# A nanobody on the helical face of SufBD

The nanobody covers a surface of helices and adjoining loops near the C-terminal end of this sequence from a Bacillota SufBD protein. Aliphatic side chains share that surface with an exposed tryptophan and several polar and basic residues.

Target: MNEREELLARLTDRDAKAACAYADAVVAESQESDRYSPYLDDLTALLRHKNSLVRNRAISILAANARWDSKNRYDALMDEFLSHVTDEKPITARRCVQALWSISAAKPNLIPRIRSA

Starting nanobody: EVQLAESGGGLVEPGGSLRLSCAASGRTDRIFLIGWGRQAPGKQRELVATIVMGEYIVYVDSVKGRFTISRDNAKNTVYLQMNSLKPEDTAVYYCNAWTAVSETDLSQSWGQGTQVTVSS

Modelled complex:
């Protein structure tokens, strides 16, 4: 199993506790490494997953990897990400809002000129 | 800290319209997200319309095409124009804001709410 397949399998593991621990480890590693940034499209697809815990994990990892986005790929995913501000699960919606704040700090070009307008 | 004051609720017949207003005061320069949530009797509070980062507008599917969120920056006021109202829109409507408290954290504020009742 290659790295992409392992990432997706472990993030969607039926053992929610194990999947959560793995996602936390990926987030922690992403503070110092761009290892997971190649899987942006795969992680974005998980935002549509039926299981809100999977959506939560994807949100957290995407937020952590915004700092590595040298090709400005996050511009294209913003509509999908923003749609989760009104996620049916309140915890996921809250995570999405907090994640958007973190993403905006790492990629100021995504911030409209709220503070200067 | 941000204070939020809603107005404009009332009783309206199905198919009617209402316009809600939310006046924001205090540290309004720190607002990251502002919008509207609602809570129907016996239901969880849900966000229905938001303006994120002053530009990105998001609606829940059940109100798309019927509700329009807008703002007047000069008055620090956000509006919710509600058209084609249905009985299922009956709820207390709350203004909601998320404000920056640090580079990494946001704080959430809610107003006291305004009742919207759609009934014949």
């Amino acid at each position: 199993m290659n790295e992409r397949e392992e990432l997706l399998a472990r993030l969607t593991d039926r053992d929610a506790k194990a999947a959560c621990a793995y996602a936390d480890a990926v987030v922690a590693e992403s503070q110092e490494s761009d290892r997971y940034s190649p899987y942006l499209d795969d992680l974005t697809a998980l935002l549509r997953h039926k299981n809100s815990l999977v959506r939560n994990r994807a949100i957290s990892i995407l937020a952590a990897n915004a700092r590595w986005d040298s090709k400005n790929r996050y511009d294209a995913l913003m509509d999908e990400f923003l749609s989760h501000v009104t996620d049916e699960k309140p915890i996921t919606a809250r995570r999405c809002v907090q994640a958007l704040w973190s993403i905006s700090a790492a990629k100021p070009n995504l911030i409209p000129r709220i503070r200067s307008a | 800290e941000v204070q939020l004051a809603e107005s404009g609720g009332g009783l309206v017949e199905p198919g009617g319209s209402l316009r809600l207003s939310c006046a924001a005061s205090g540290r309004t320069d720190r607002i990251f997200l502002i919008g509207w949530g609602r809570q129907a009797p016996g239901k969880q509070r849900e966000l229905v319309a938001t303006i994120v980062m002053g530009e990105y507008i998001v609606y829940v599917d059940s109100v798309k095409g019927r509700f329009t969120i807008s703002r007047d920056n000069a008055k620090n006021t956000v509006y919710l124009q509600m058209n084609s109202l249905k009985p299922e829109d009956t709820a207390v409507y709350y203004c909601n804001a998320w404000t920056a408290v640090s580079e990494t954290d946001l704080s959430q504020s809610w107003g006291q709410g305004t009742q919207v009742t759609v009934s014949s």

Numbering runs sequentially along each chain and follows no antibody scheme. Every structure and effect here is computed by a structural model, so each is plausible but unmeasured. Each round makes replacements in the baseline, the best design so far.

## CDR3 and the edge of CDR2

The model suggests that p.Glu55Val/p.Ala100Pro leaves affinity higher than in the starting design. In CDR2, Glu55 rests against the target's Pro112, whereas Val55 finds no steady partner, and neighbouring Met53 also leaves Pro112. In CDR3, Pro100 keeps alanine's contact with the target's Trp101, while binder Leu106 gains packing and a backbone hydrogen bond with target Gln98. Proline may stiffen the loop, but neither replacement can be credited alone. Both enter the baseline.

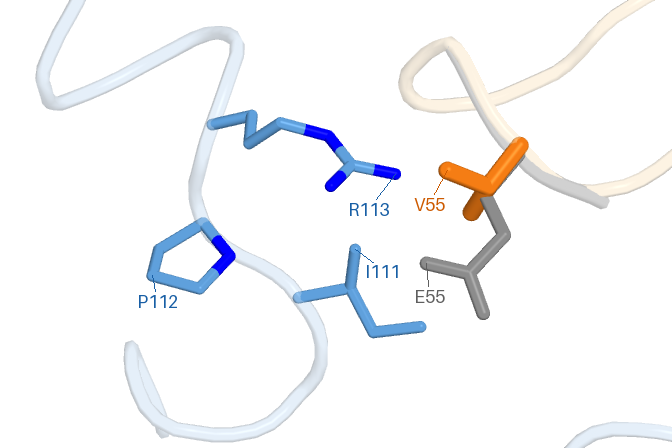
The p.Glu55Val site near target Ile111, Pro112 and Arg113, with the old side chain gray, the new one orange and target residues blue. Dashes in these pictures mark polar contacts in a single prediction; the text follows the consensus of the predictions, so the two can differ.

Predicted affinity following p.Glu103Leu/p.Asp105Tyr is about the same. CDR3 position 103 hydrogen-bonds to the target's Trp101 through its backbone, which leucine does as well as glutamate. Tyr105 lies against target Gln98, which Asp105 only grazes, but binder Leu106 loses its packing there. One contact seems to be traded for another, and the baseline stays.

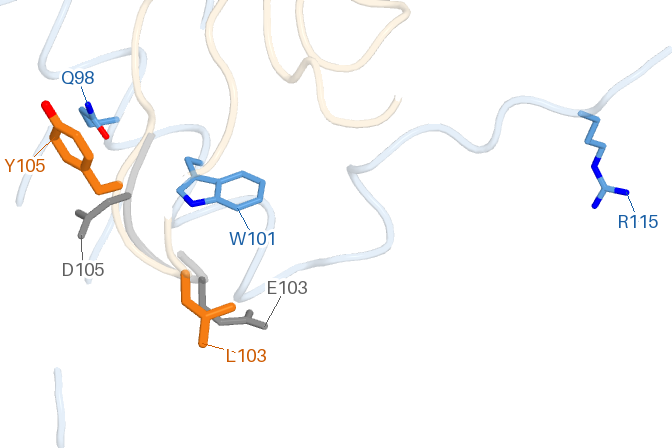
The p.Glu103Leu/p.Asp105Tyr sites with target Gln98, Trp101 and Arg115.

For p.Leu106Asn, the computed affinity is compromised. The binder's Leu106 spans the target's Val97, Gln98 and Trp101, while asparagine reaches only Gln98 and loses the backbone hydrogen bond. A polar amide is probably a poor cover for valine and an indole ring, and leucine is retained.

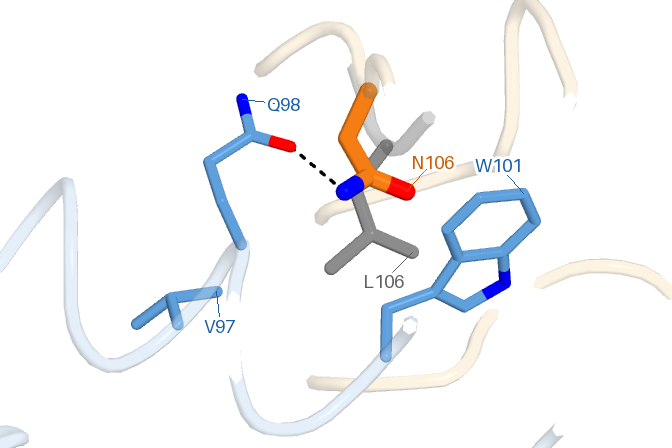
The p.Leu106Asn site with target Val97, Gln98 and Trp101.

The model suggests that p.Gln108Asp raises affinity. Gln108, in CDR3, only brushes the target's Arg94, whereas aspartate forms a salt bridge with it. Binder Trp98 also gains contact with target Gln98, and binder Met53 with target Ile111. The charge pair is the likeliest source of the gain, and Asp108 joins the baseline.

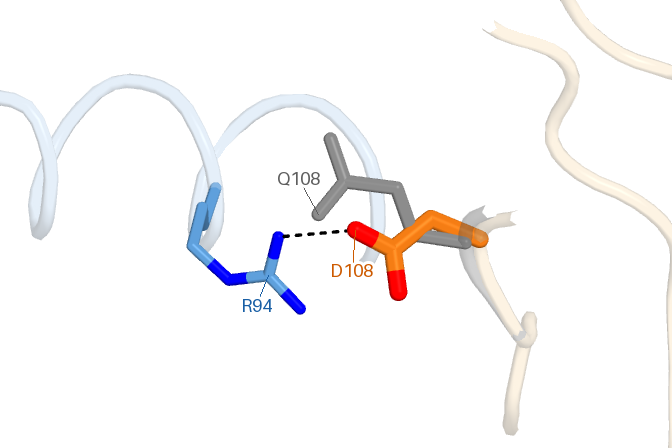
The p.Gln108Asp site with target Arg94.

## CDR1 and CDR2 along the helices

Modelled affinity following p.Leu33Ala turns out far lower. Leu33, in CDR1, sits on the target's Val97, and alanine is too short to hold that contact. Binder Trp98 also slips off target Gln98. I read this as a gap opening in the hydrophobic centre of the interface, and the baseline keeps leucine.

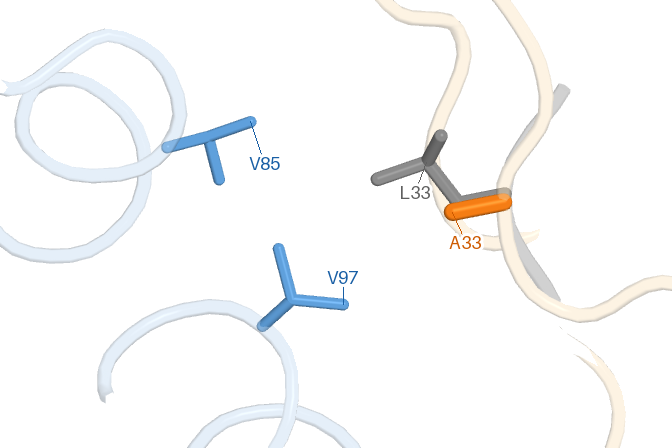
The p.Leu33Ala site with target Val85 and Val97.

With p.Tyr59Leu, expected affinity is essentially unaltered. Tyrosine and leucine at this CDR2 position both merely skim the target's Thr86, so there is little contact to win or lose. Tyr59 stays.

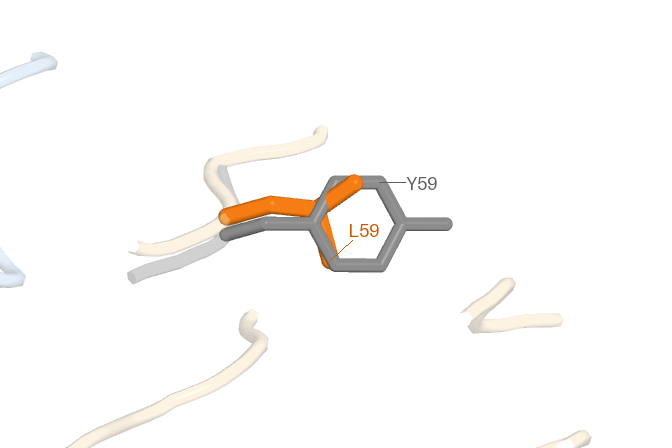
The p.Tyr59Leu site, with no target residue close enough to draw.

The model puts affinity after p.Phe32Leu/p.Gly54Val far below the baseline. Phe32, in CDR1, covers the target's Leu100 and Trp101, but leucine holds only Trp101. CDR2 position 54 stays marginal, grazing target Ile114 as glycine and Arg115 as valine.

The surroundings rearrange as well. Binder Met53 moves onto target Leu100 and Trp101, binder Val52 trades target Leu82 for Val85, and CDR3 loses packing and a hydrogen bond at target Gln98. Either the missing ring or a bulkier residue in the CDR2 turn could be responsible, and neither replacement is kept.

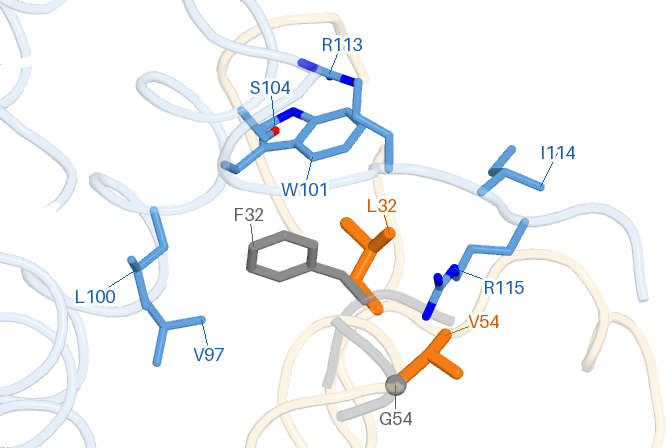
The p.Phe32Leu/p.Gly54Val sites with target Val97, Leu100, Trp101, Ser104 and Arg113 to Arg115.

## CDR3 beside the target's Arg94

Predicted affinity following p.Trp98Val is lower. The binder's indole stretches across the target's Arg94, Val97 and Gln98, while valine hardly reaches the first two. Binder Leu106 also loses its backbone hydrogen bond to Gln98. A broad, flat side chain appears to suit this stretch of helix, so tryptophan remains.

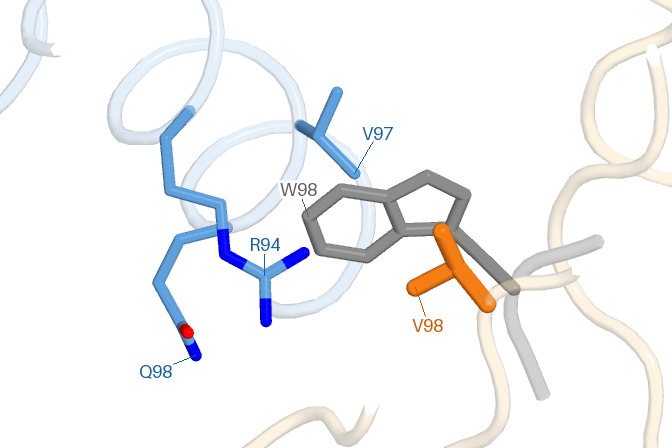
The p.Trp98Val site with target Arg94, Val97 and Gln98.

For p.Asp108Gly, computed affinity is reduced. Glycine gives up the salt bridge to the target's Arg94, and binder Trp98 loses its contact with target Gln98. Both interactions arrive with aspartate and leave with it, which strengthens the case for an acid here. Asp108 stays.

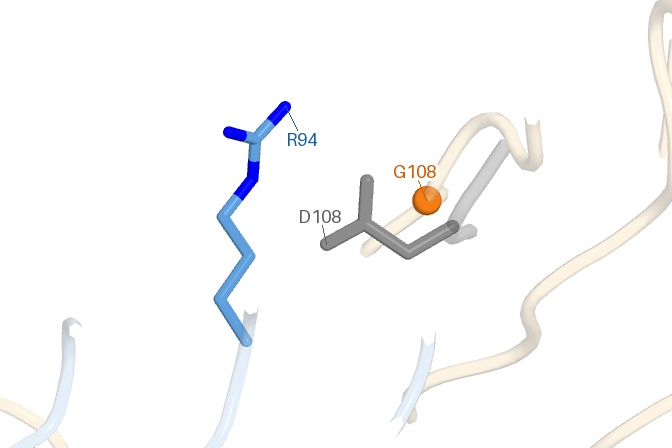
The p.Asp108Gly site with target Arg94.

## CDR2 and neighbouring CDR1

The model suggests that p.Tyr56Ser leaves affinity higher than before. Tyr56, in CDR2, lies against the target's Leu82 and Pro112, while serine only brushes Leu82. Binder Val55 shifts from Pro112, which it touches in the baseline, to Leu82, and binder Met53 leaves target Ile111. In CDR1, Phe32 picks up Ile111 and Arg30 reaches target Ala117. Removing the bulky ring may let both loops seat better, and Ser56 enters the baseline.

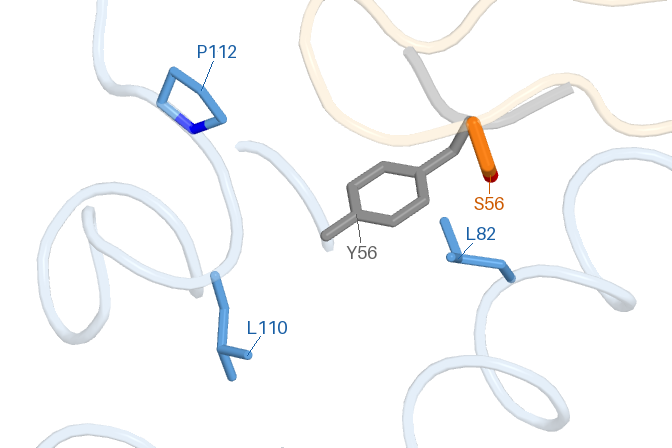
The p.Tyr56Ser site with target Leu82, Leu110 and Pro112.

Expected affinity following p.Ile31Pro/p.Leu33Glu turns out far lower. In the baseline, binder Ile31 grazes the target's Ile114 and binder Leu33 covers target Val97. The model cannot place the variant reliably, so its contacts are unknown. A carboxylate facing valine is an obvious suspect, but proline could also distort CDR1. The pair is dropped.

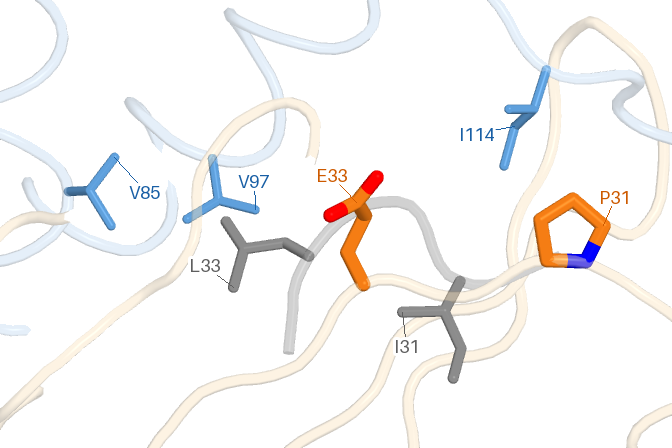
The p.Ile31Pro/p.Leu33Glu variant laid onto the earlier design's pose, with target Val85, Val97 and Ile114.

With p.Tyr59Phe, modelled affinity is severely compromised. Phenylalanine settles against the target's Val85 and Thr86, where tyrosine only skims Thr86, but the whole nanobody shifts. Binder Arg30, Phe32 and framework Gln44 lose target Ala117, Ile111 and Pro90, respectively. Leucine also lacks the hydroxyl and is tolerated on an earlier baseline, so that loss is an incomplete explanation. The new contact may draw the binder out of position, and Tyr59 is kept.

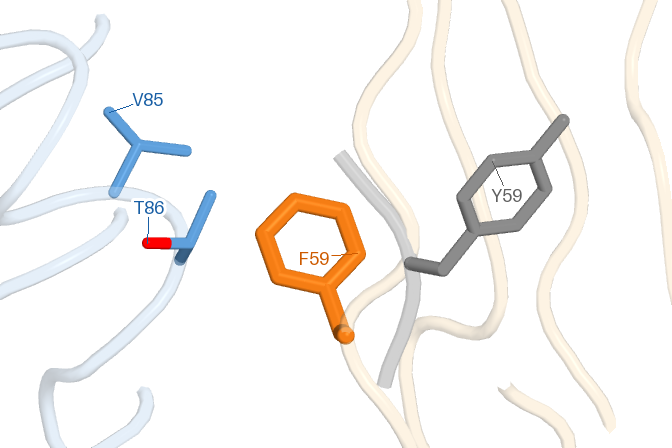
The p.Tyr59Phe site with target Val85 and Thr86, the old binder laid onto the new pose.

The model suggests that p.Met53Val leaves affinity about where it is. Both CDR2 side chains make only glancing contact with the target's Pro112. Binder Val58 gains a contact with target Ser83, to no evident benefit, and the baseline is unchanged.

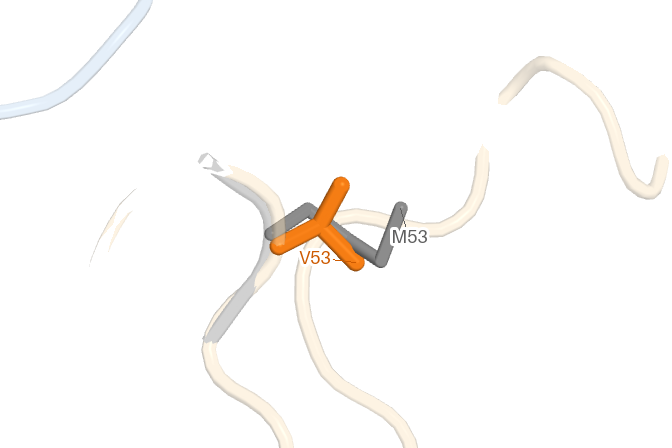
The p.Met53Val site, with no target residue near enough to draw.

## Around the target's Trp101

Predicted affinity following p.Ser102Asp is far lower. This CDR3 position keeps its backbone hydrogen bond to the target's Trp101, yet binder Arg30, Phe32 and Val52 lose target Ala117, Ile111 and Leu82, respectively. The local contacts do not explain so large a drop, although a charge may be costly to accommodate here. Serine stays.

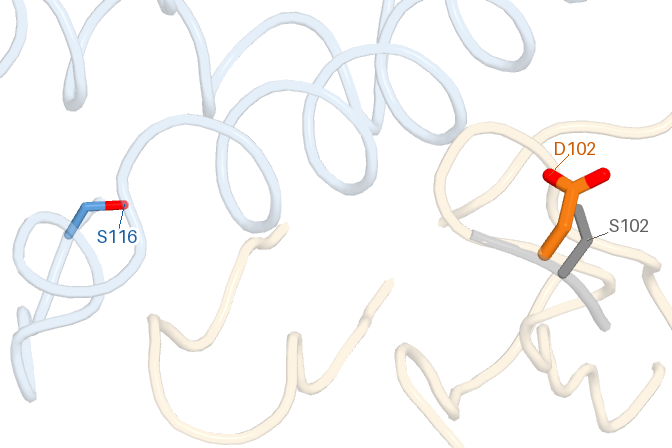
The p.Ser102Asp site with target Ser116.

For p.Phe32Ile, computed affinity is sharply reduced. The binder's phenylalanine bridges the target's Leu100, Trp101 and Ile111. Isoleucine keeps Trp101 and finds Ile114, but loses Leu100 and Ile111. Binder Arg30, Val55 and Trp98 also release target Ala117, Leu82 and Gln98, respectively. As with leucine earlier, an aliphatic side chain seems unable to match the ring's reach, and Phe32 remains.

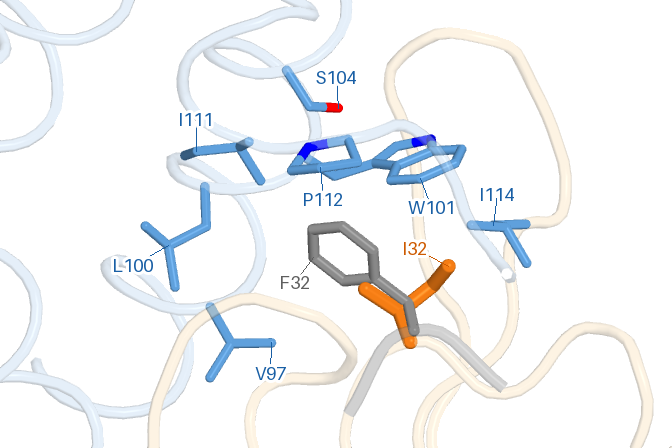
The p.Phe32Ile site with target residues including Leu100, Trp101, Ile111 and Ile114.

The model suggests that p.Leu106Ile leaves affinity far lower. Isoleucine still touches the target's Gln98 and Trp101, but loses leucine's contact with Val97 and the backbone hydrogen bond to Gln98. The nanobody shifts, and its Arg30, Phe32 and Val52 come away from target Ala117, Ile111 and Leu82, respectively. Asparagine misses Val97 and the hydrogen bond too, so leucine's shape probably matters as well as its hydrophobicity. Leucine is retained.

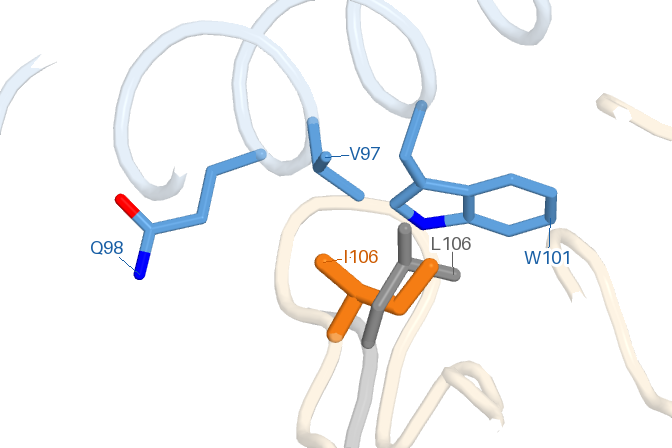
The p.Leu106Ile site with target Val97, Gln98 and Trp101.

## The whole interface

The best design carries p.Glu55Val/p.Tyr56Ser/p.Ala100Pro/p.Gln108Asp. It is predicted to bind far better than the starting nanobody, with a confidently modelled interface.

Final nanobody: EVQLAESGGGLVEPGGSLRLSCAASGRTDRIFLIGWGRQAPGKQRELVATIVMGVSIVYVDSVKGRFTISRDNAKNTVYLQMNSLKPEDTAVYYCNAWTPVSETDLSDSWGQGTQVTVSS

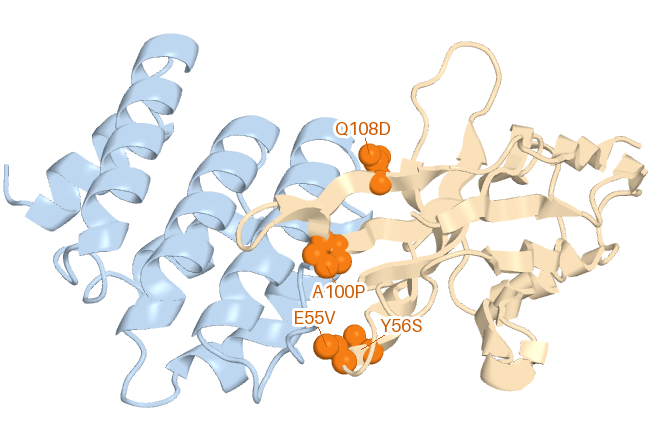
The final complex, with the target pale blue, the binder pale orange and side chains that differ from the start as orange spheres.

The predictions favor close hydrophobic cover of the target's Val97, Leu100 and Trp101. On the binder, that means phenylalanine at 32, leucine at 33 and 106, and tryptophan at 98, with an acid at 108 to pair with target Arg94. They also favor a small residue at binder position 56 and, as a pair, Val55 and Pro100.

In the final model, binder Ser102, Glu103 and Leu106 hydrogen-bond to the helix through their backbones. Binder Glu103 also pairs with target Arg113, and binder Arg30 hydrogen-bonds to the target's C-terminal backbone, though neither interaction is tested in isolation.

Binder position 53 tolerates valine, and 103 and 105 tolerate a joint change. The predictions argue against shrinking the central hydrophobic side chains, making them polar or swapping them for β-branched ones, and against aspartate at 102 or phenylalanine at 59.